Researcher: The target is an adenylate/guanylate cyclase domain-containing protein from a Burkholderiales bacterium: MESFYALIDELMQLPPPGRDAARLRLLGRFEVERAVLALDMADFSLSVRRSGILPHLCRIRRVQRLAAPLITAAGGELVKCEADNVLAVFPQPRDAVAAAVAIREAIAAAPADAEDDSPLKAGIGIDFGRFLLIPGRDAFGDAVNVAHKLGEDLARAGEILVTAEAARRLGAEAGVRLEPLSFSISGLELQAFRVT

The starting nanobody, numbered sequentially along its chain, is: QVQLVESGGGVVQAGGSLRLSCAASGSNFELLILAWYRQAPGNVRRLVAAINARSGKTNYEDSVRGRFTISRDNAENTVSLQMNSLKPEDTAIYYCNVAAFDEEGGRFIASWGQGTQVTVSS

Co-folded model of the target and the binder:
């Protein structure tokens, strides 16, 4: 398989008028339209200060081992795990929310960390859109960035936040109940919803 | 609410087999993910197997792959775990877990069973 970065390097060497064809080849190979889920462990910096990096790495691994099989069971695909983050993609927002609820329940049922008596905590953000996907390696795009923002910066421990786009797709059938939230970021409003 | 009732645990000799069953009951819910977890004495609860209620796609912990089979019956809202070639290391309390959509409340929910003991003697 030709590497994603080989195509980026090719694009960089073309003059601006010649880049359209290379861009279309890149999109044709890597662009998908999917739900994206970003899980972030809460209190990362505080946990490291309280108990050190090795117990924290164990906590990270425990969350990854809980999340990966539930992502698969919900019809999703794990994209990557880095430090205290898990990134996954799903066909639709409903699939991502099912995984998120299952993961939250599995985390809540896990006993406190034996080494420092700290419970596992995580926040989850979900968006839906078009983005570039390198299977099992990485993903790039606005939907990915917004999902990370929701999970890392805005969700509190145990919260599952979805974007307006994901919420619209969730509400089309069965009347999914969502709690609207509004965040102001750099003077722009971001509308999100909490899965209750 | 979704209530879970587990059955099928017990004592068995190494190399033997057991079948666990879990029935989900309640009104106006759709099962999404069904799973079995286990907890050995002094250890954390860990996922054993999971199955997608609609697609039937499964996932297994490495140590049970090829020996255990998870299955579901959507008409009866049940999930089962067929456990073959049992080892003493499989001794644990086994818990049923479901993620579901509560159609009346419009909410995604999750529930646990109370657990059933499986003991494998050497």
């Amino acid at each position: 398989m030709e590497s994603f970065y080989a195509l980026i390097d090719e694009l960089m060497q073309l003059p601006p008028p010649g880049r359209d064809a290379a861009r279309l080849r890149l999109l044709g190979r890597f662009e998908v339209e999917r739900a994206v889920l970003a899980l972030d462990m809460a209190d990362f910096s505080l946990s490291v200060r309280r108990s050190g990096i090795l117990p924290h790495l164990c906590r990270i691994r425990r969350v990854q081992r809980l999340a990966a099989p539930l992502i698969t069971a919900a019809g999703g695909e794990l994209v990557k795990c880095e430090a205290d983050n898990v990134l996954a993609v799903f066909p639709q927002p409903r699939d991502a929310v099912a995984a998120a609820v299952a993961i939250r329940e599995a985390i809540a049922a896990a006993p406190a960390d034996a080494e420092d008596d700290s419970p596992l905590k995580a926040g989850i953000g979900i968006d839906f859109g078009r983005f570039l996907l390198i299977p099992g390696r990485d993903a790039f795009g606005d939907a990915v960035n917004v999902a990370h923002k929701l999970g890392e910066d805005l969700a509190r421990a145990g919260e599952i936040l979805v974007t307006a786009e994901a919420a619209r797709r969730l509400g089309a059938e069965a009347g999914v109940r969502l709690e609207p939230l509004s965040f102001s970021i750099s003077g722009l409003e971001l509308q999100a919803f909490r899965v209750t | 609410q979704v209530q879970l009732v587990e059955s099928g645990g017990g004592v068995v000799q190494a190399g033997g087999s057991l079948r666990l069953s879990c029935a989900a009951s309640g009104s106006n819910f759709e099962l999404l993910i069904l799973a079995w977890y286990r907890q050995a004495p002094g250890n954390v609860r860990r996922l054993v197997a999971a199955i997608n209620a609609r697609s039937g796609k499964t996932n297994y912990e490495d140590s049970v792959r090829g020996r255990f089979t998870i299955s579901r019956d959507n008409a009866e809202n049940t999930v089962s775990l067929q456990m073959n070639s049992l080892k003493p290391e499989d001794t644990a309390i086994y818990y049923c877990n479901v993620a579901a959509f509560d159609e009346e409340g419009g909410r995604f929910i999750a529930s646990w069973g109370q657990g059933t003991q499986v003991t494998v003697s050497s």

Modeller: Every structure and effect on binding here is a computational prediction, not a measurement.

Researcher: What does Ala99Ile/Phe101Arg in the binder's CDR3 do?

Modeller: Predicted affinity increases, and this becomes the parent sequence. Ala99 only grazes target Ala98 and Ala102, whereas Ile99 packs against both and Val101, plausibly filling a hydrophobic gap. Arg101 trades phenylalanine's packing on target Ala174 and Val176 for a hydrogen bond to the Leu170 backbone, though it sits near the target's similarly charged Arg94. Neither mutation can take sole credit.

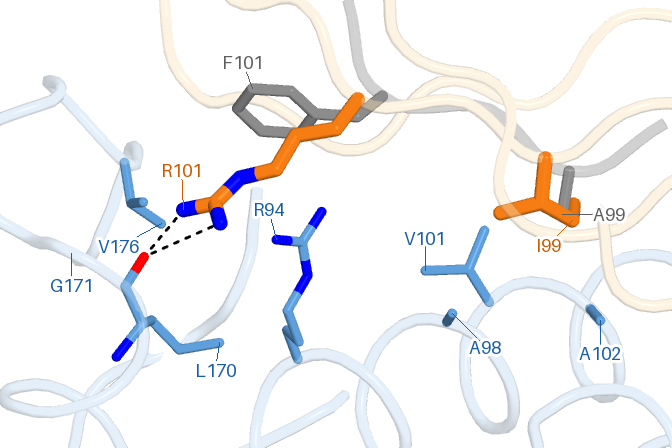
Ala99Ile/Phe101Arg near target Arg94, Ala98, Val101, Ala102 and Leu170, with old side chains gray, new ones orange and target residues blue. In every panel, a dashed line is a polar contact in that particular model; the discussion ignores those that don't recur across predictions.

Researcher: And Thr58Ala/Glu103Tyr?

Modeller: Predicted binding is stronger, so both mutations join the parent sequence. In CDR3, Tyr103 rests against target Ala174, which glutamate hardly reaches; an aromatic ring probably suits that nonpolar spot better. CDR2 position 58 has no steady contact either way. Binder Arg101 also shifts its hydrogen bond to the backbone of target Gly175.

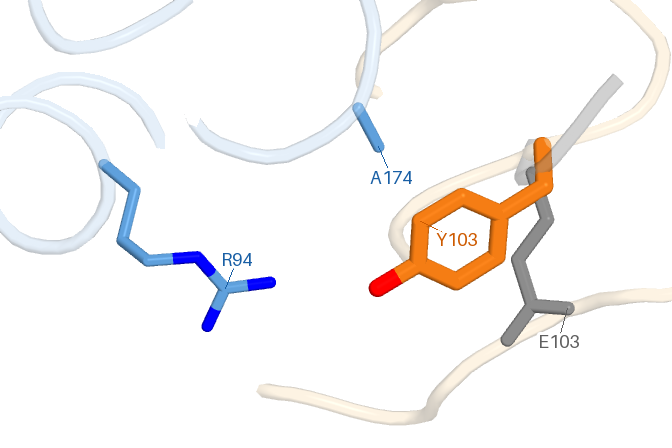
Glu103Tyr with target Arg94 and Ala174.

Researcher: How does Glu104Asp/Gly105Glu fare?

Modeller: Predicted affinity is about the same, and the parent sequence stays. Before and after, binder position 104 makes no steady contact and 105 only brushes target Arg177, with no salt bridge from the new glutamate.

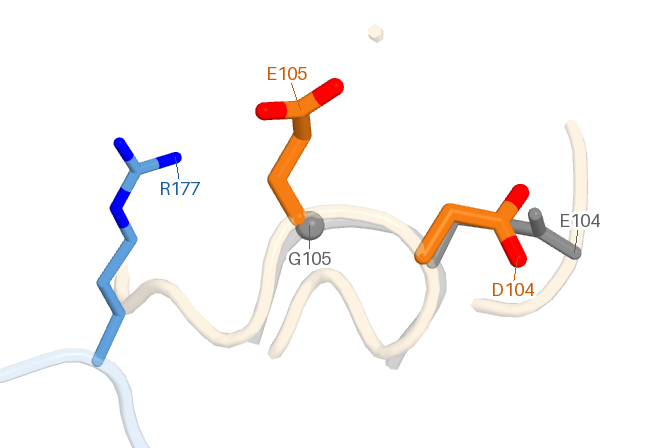
Glu104Asp/Gly105Glu beside target Arg177.

Researcher: What about Ile99Trp/Gly106Asn?

Modeller: Predicted binding is far weaker. In the parent sequence, Ile99 sits against target Ala98, Val101 and Ala102, and Gly106 shares a backbone hydrogen bond with target Arg177. This candidate cannot be placed reliably, so its contacts are unknown. Tryptophan may be too bulky.

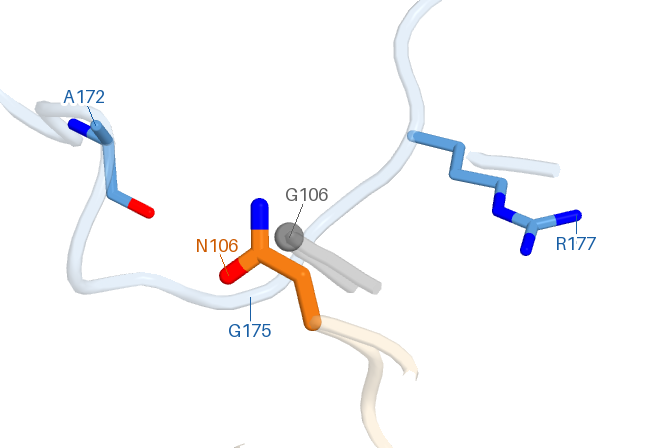
Gly106Asn with target Ala172, Gly175 and Arg177.

Researcher: What happens with Arg54Lys/Ile99Leu?

Modeller: Predicted affinity decreases sharply. Leu99 keeps isoleucine's partners, while Lys54 in CDR2 approaches the positive target Arg94, where the original arginine has no steady contact. In CDR1, Glu30 loses its salt bridge to target Arg94, and Leu32 and Ile33 lose packing on target Ala98 and Ala73, respectively. Repulsion, leucine's different branching, or both could be responsible.

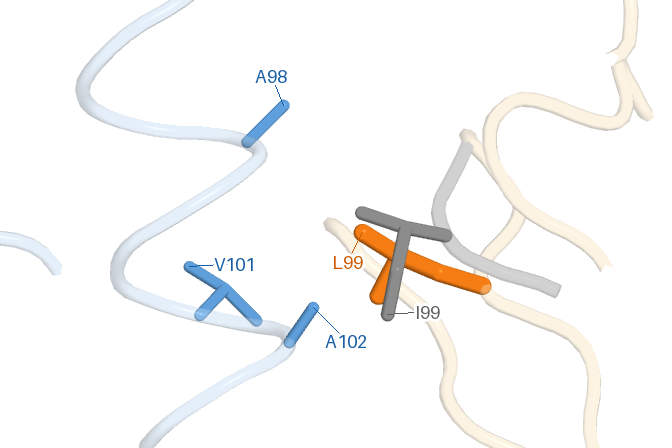
Ile99Leu with target Ala98, Val101 and Ala102.

Researcher: And the Glu30Leu/Ile109Gln candidate?

Modeller: Its predicted binding is weaker. Leucine cannot form Glu30's salt bridge with target Arg94, a likely cost. However, Gln109 also gives up a light touch on target Val101, and binder Arg101 and Tyr103 lose their contacts with target Gly175 and Ala174.

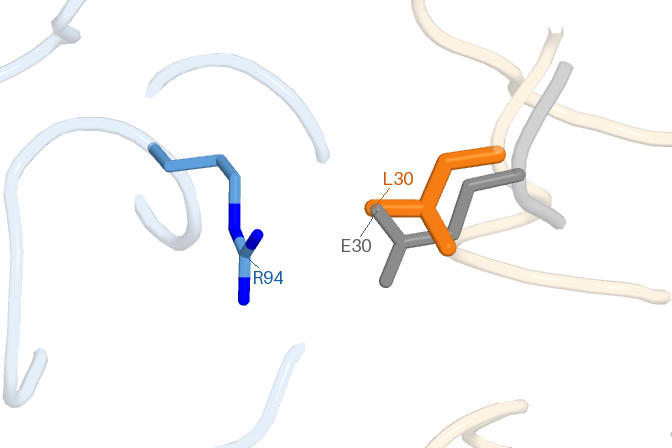
Glu30Leu beside target Arg94.

Researcher: What does Ile99His/Arg107Lys give?

Modeller: A large decrease in predicted affinity, with no trustworthy pose. Binder Arg107 only skims target Thr196, and lysine preserves its charge, so I suspect the polar histidine replacing Ile99 on a hydrophobic patch.

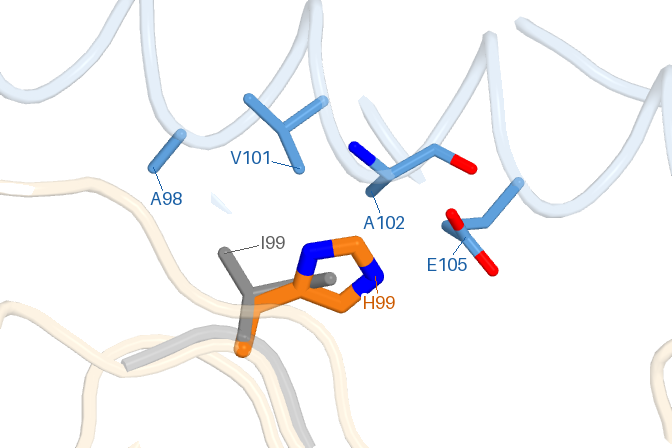
Ile99His laid onto the parent sequence's pose, with target Ala98, Val101, Ala102 and Glu105.

Researcher: How about Gly105Leu/Gly106Tyr?

Modeller: Predicted binding is essentially unchanged, so neither is kept. Leu105, like glycine, just grazes target Arg177. Tyr106 retains the backbone bond to that residue and adds packing against target Gly175 and Val176, without evident benefit.

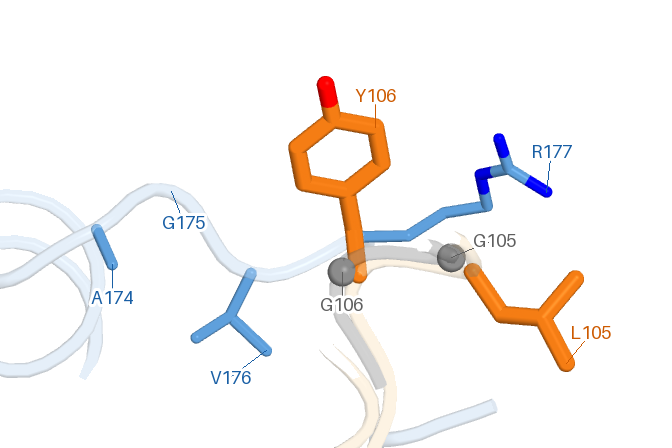
Gly105Leu/Gly106Tyr with target Gly175, Val176 and Arg177.

Researcher: And Asn52Gly/Ile99Leu?

Modeller: Predicted affinity decreases. Glycine removes the CDR2 side chain that hydrogen-bonds to the backbone of target Ala73, although binder Ser55 picks up such a bond. Leu99 still meets target Val101 and Ala102, but both it and binder Leu32 lose target Ala98. Either mutation could account for the decline.

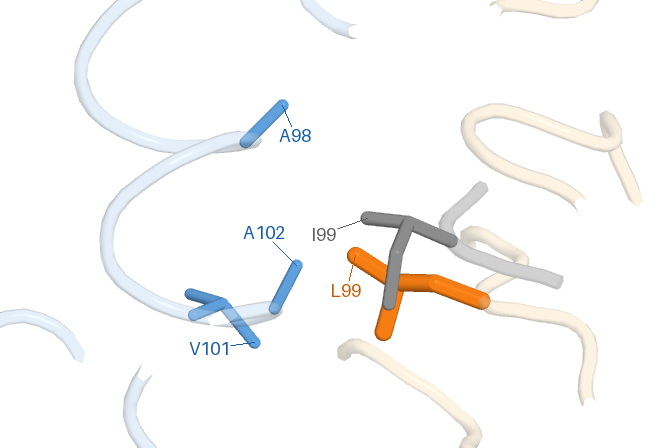
Ile99Leu alongside target Ala98, Val101 and Ala102.

Researcher: What comes of Arg101Phe/Gly105Glu?

Modeller: Predicted affinity holds steady, and the parent sequence stands. Phe101 exchanges the hydrogen bond to target Gly175 for packing on Arg94 and Val176, and removes the like-charge pairing. Binder position 105 remains at the fringe of target Arg177. Since restoring phenylalanine seems to cost little, Ile99 probably drives the first candidate's gain.

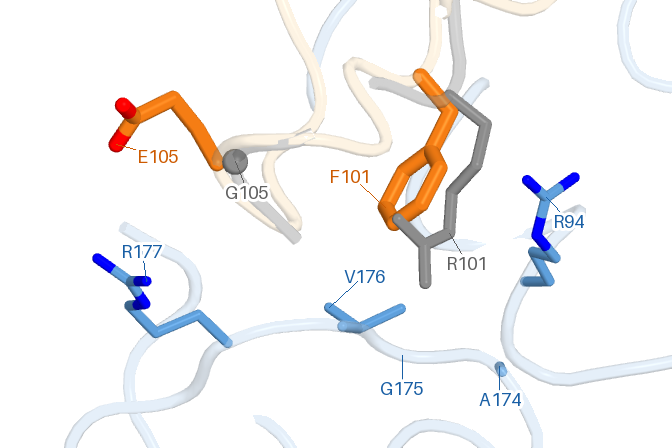
Arg101Phe/Gly105Glu with target Arg94, Gly175, Val176 and Arg177.

Researcher: What about Ala50Phe/Ile99Gln?

Modeller: Binding is predicted to be much weaker, and no dependable pose emerges. Ala50 in CDR2 lightly touches target Ala73, where phenylalanine may not fit, while glutamine puts a polar amide in place of Ile99's hydrophobic packing. Both explanations are conjecture.

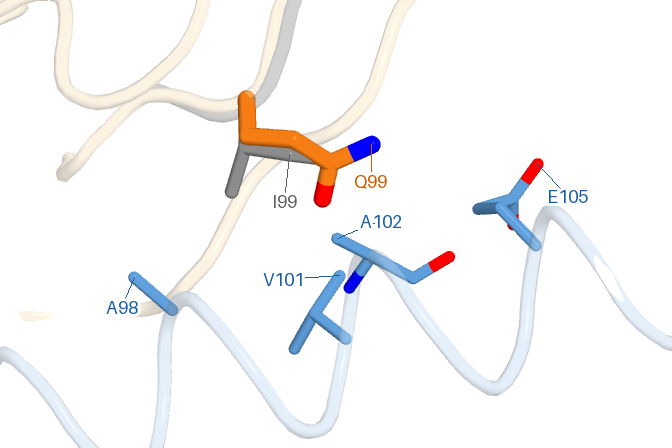
Ile99Gln laid onto the parent sequence's pose, with target Ala98, Val101, Ala102 and Glu105.

Researcher: How does Ile33Asn/Arg101Gly do?

Modeller: Predicted affinity decreases greatly, and the binder docks differently. Ile33's packing against target Ala73, Ala74 and Ala98 disappears, as does Arg101's bond to target Gly175; neither replacement makes a lasting contact. Asparagine probably suits those methyl groups poorly, though glycine may also loosen CDR3.

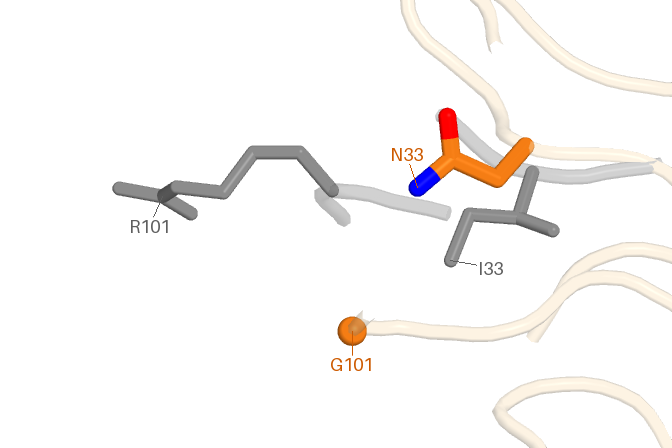
Ile33Asn/Arg101Gly with the old binder laid onto the new pose and no target residue near enough to draw.

Researcher: And Gly105Gln/Gly106Ala?

Modeller: There is little change in predicted binding, so the parent sequence remains. Gln105 gains a backbone hydrogen bond with target Arg177. Ala106 keeps glycine's bond to that residue and adds contact with target Val176. Main-chain bonding needs no particular side chain, which may explain the tolerance.

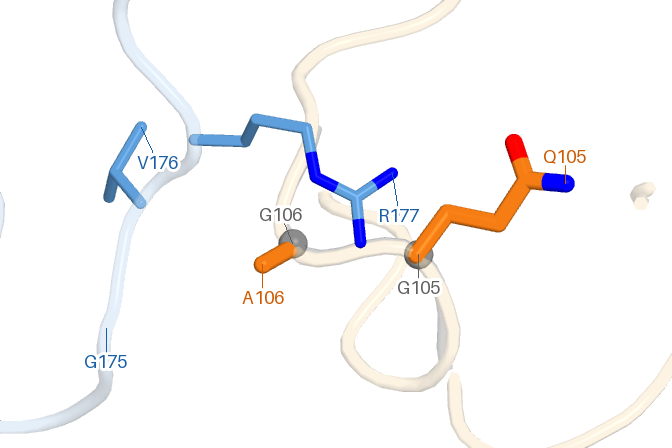
Gly105Gln/Gly106Ala with target Gly175, Val176 and Arg177.

Researcher: What is the effect of Ile33Val/Arg107Ser?

Modeller: Predicted binding is weaker. The shorter Val33 still reaches target Ala73 and Ala74 but misses Ala98, suggesting that isoleucine's extra carbon matters. Ser107 also drops the faint contact with target Thr196, and binder Arg101 loses its bond to target Gly175, so the cause is not isolated.

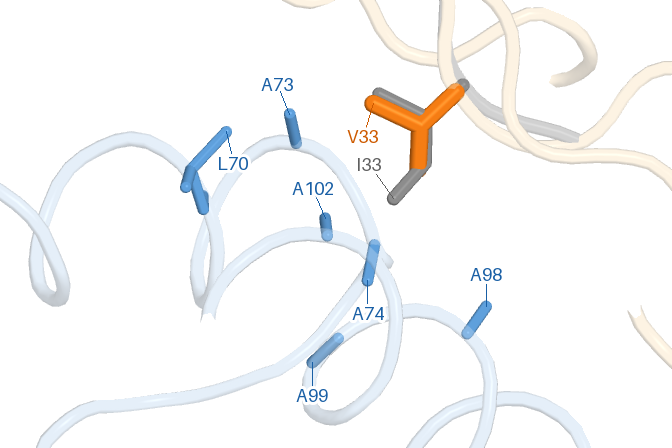
Ile33Val with target Leu70, Ala73, Ala74 and Ala98.

Researcher: How about Phe108Leu/Ala110Ser?

Modeller: Predicted affinity decreases steeply. Phe108 in CDR3 lies against target Arg94, Val97, Leu170 and Val176. Leucine loses Arg94 and Leu170 but gains target Ala98, Val101 and a backbone bond with Gly175. Ser110 keeps alanine's packing on target Glu105 and adds a hydrogen bond to it. These local changes hardly explain so large a drop, but the binder also loses the Glu30 salt bridge, Leu32's packing and Asn59's bond to target Pro69, perhaps because the ring helps seat the whole interface.

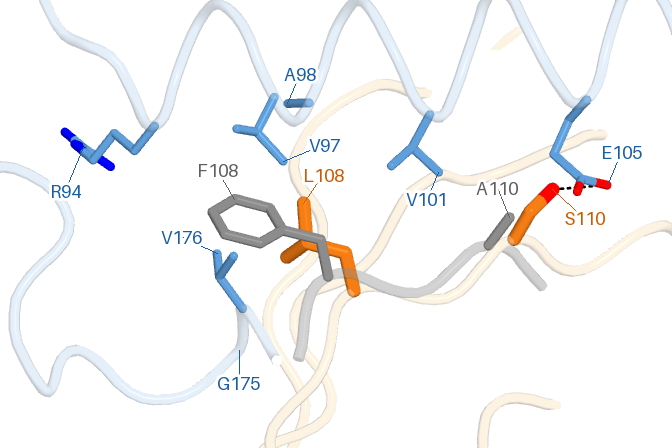
Phe108Leu/Ala110Ser with target Arg94, Val97, Val101, Glu105 and Val176.

Researcher: And Arg101Lys/Gly106Asp?

Modeller: Predicted affinity stays level, and neither mutation is adopted. Lys101 preserves the bond to target Gly175 without arginine's closeness to target Arg94. Asp106 maintains the backbone bond with target Arg177 and adds packing on Gly175 and Val176, but forms no salt bridge.

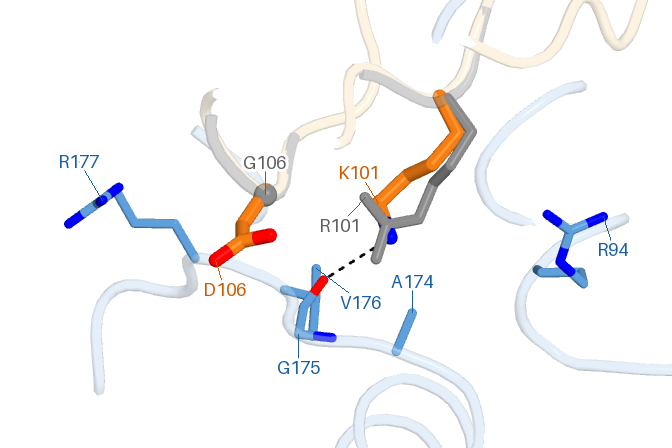
Arg101Lys/Gly106Asp with target Arg94, Gly175, Val176 and Arg177.

Researcher: Which design is best overall?

Modeller: The one carrying Thr58Ala/Ala99Ile/Phe101Arg/Glu103Tyr, with a confidently modelled interface and far stronger predicted binding than the start: QVQLVESGGGVVQAGGSLRLSCAASGSNFELLILAWYRQAPGNVRRLVAAINARSGKANYEDSVRGRFTISRDNAENTVSLQMNSLKPEDTAIYYCNVIARDYEGGRFIASWGQGTQVTVSS

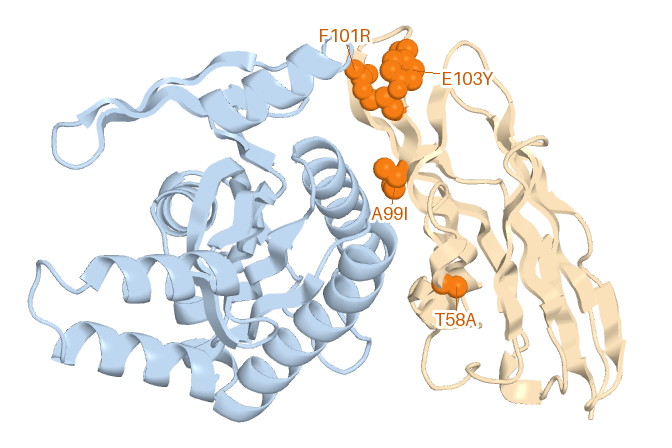
The whole final complex, with the target pale blue, the binder pale orange and side chains that differ from the start as orange spheres.

Researcher: What does this target want from a binder?

Modeller: The predictions favor closely fitted hydrophobic side chains on its alanine-rich helices, although paired mutations make each position's role an inference. That means binder Ile33 against target Ala73, Ala74 and Ala98, and binder Ile99 against target Ala98, Val101 and Ala102. They also favor aromatics, with Phe108 spanning target Val97, Leu170 and Val176, and Tyr103 on target Ala174. The polar anchors appear to be an acidic Glu30 for target Arg94 and a hydrogen-bonding Asn52 for the target's Ala73 backbone. Binder framework residues, including Tyr37, Leu47 and Trp112, also make contact but are untested.

Binder positions 104 to 106 tolerate variety without gain, with the backbone bond from 106 to target Arg177 persisting, and 101 accepts arginine, lysine or phenylalanine. The predictions argue against bulky, polar or differently branched residues at 99, smaller or polar ones at 33, and losing the acid at 30 or the ring at 108.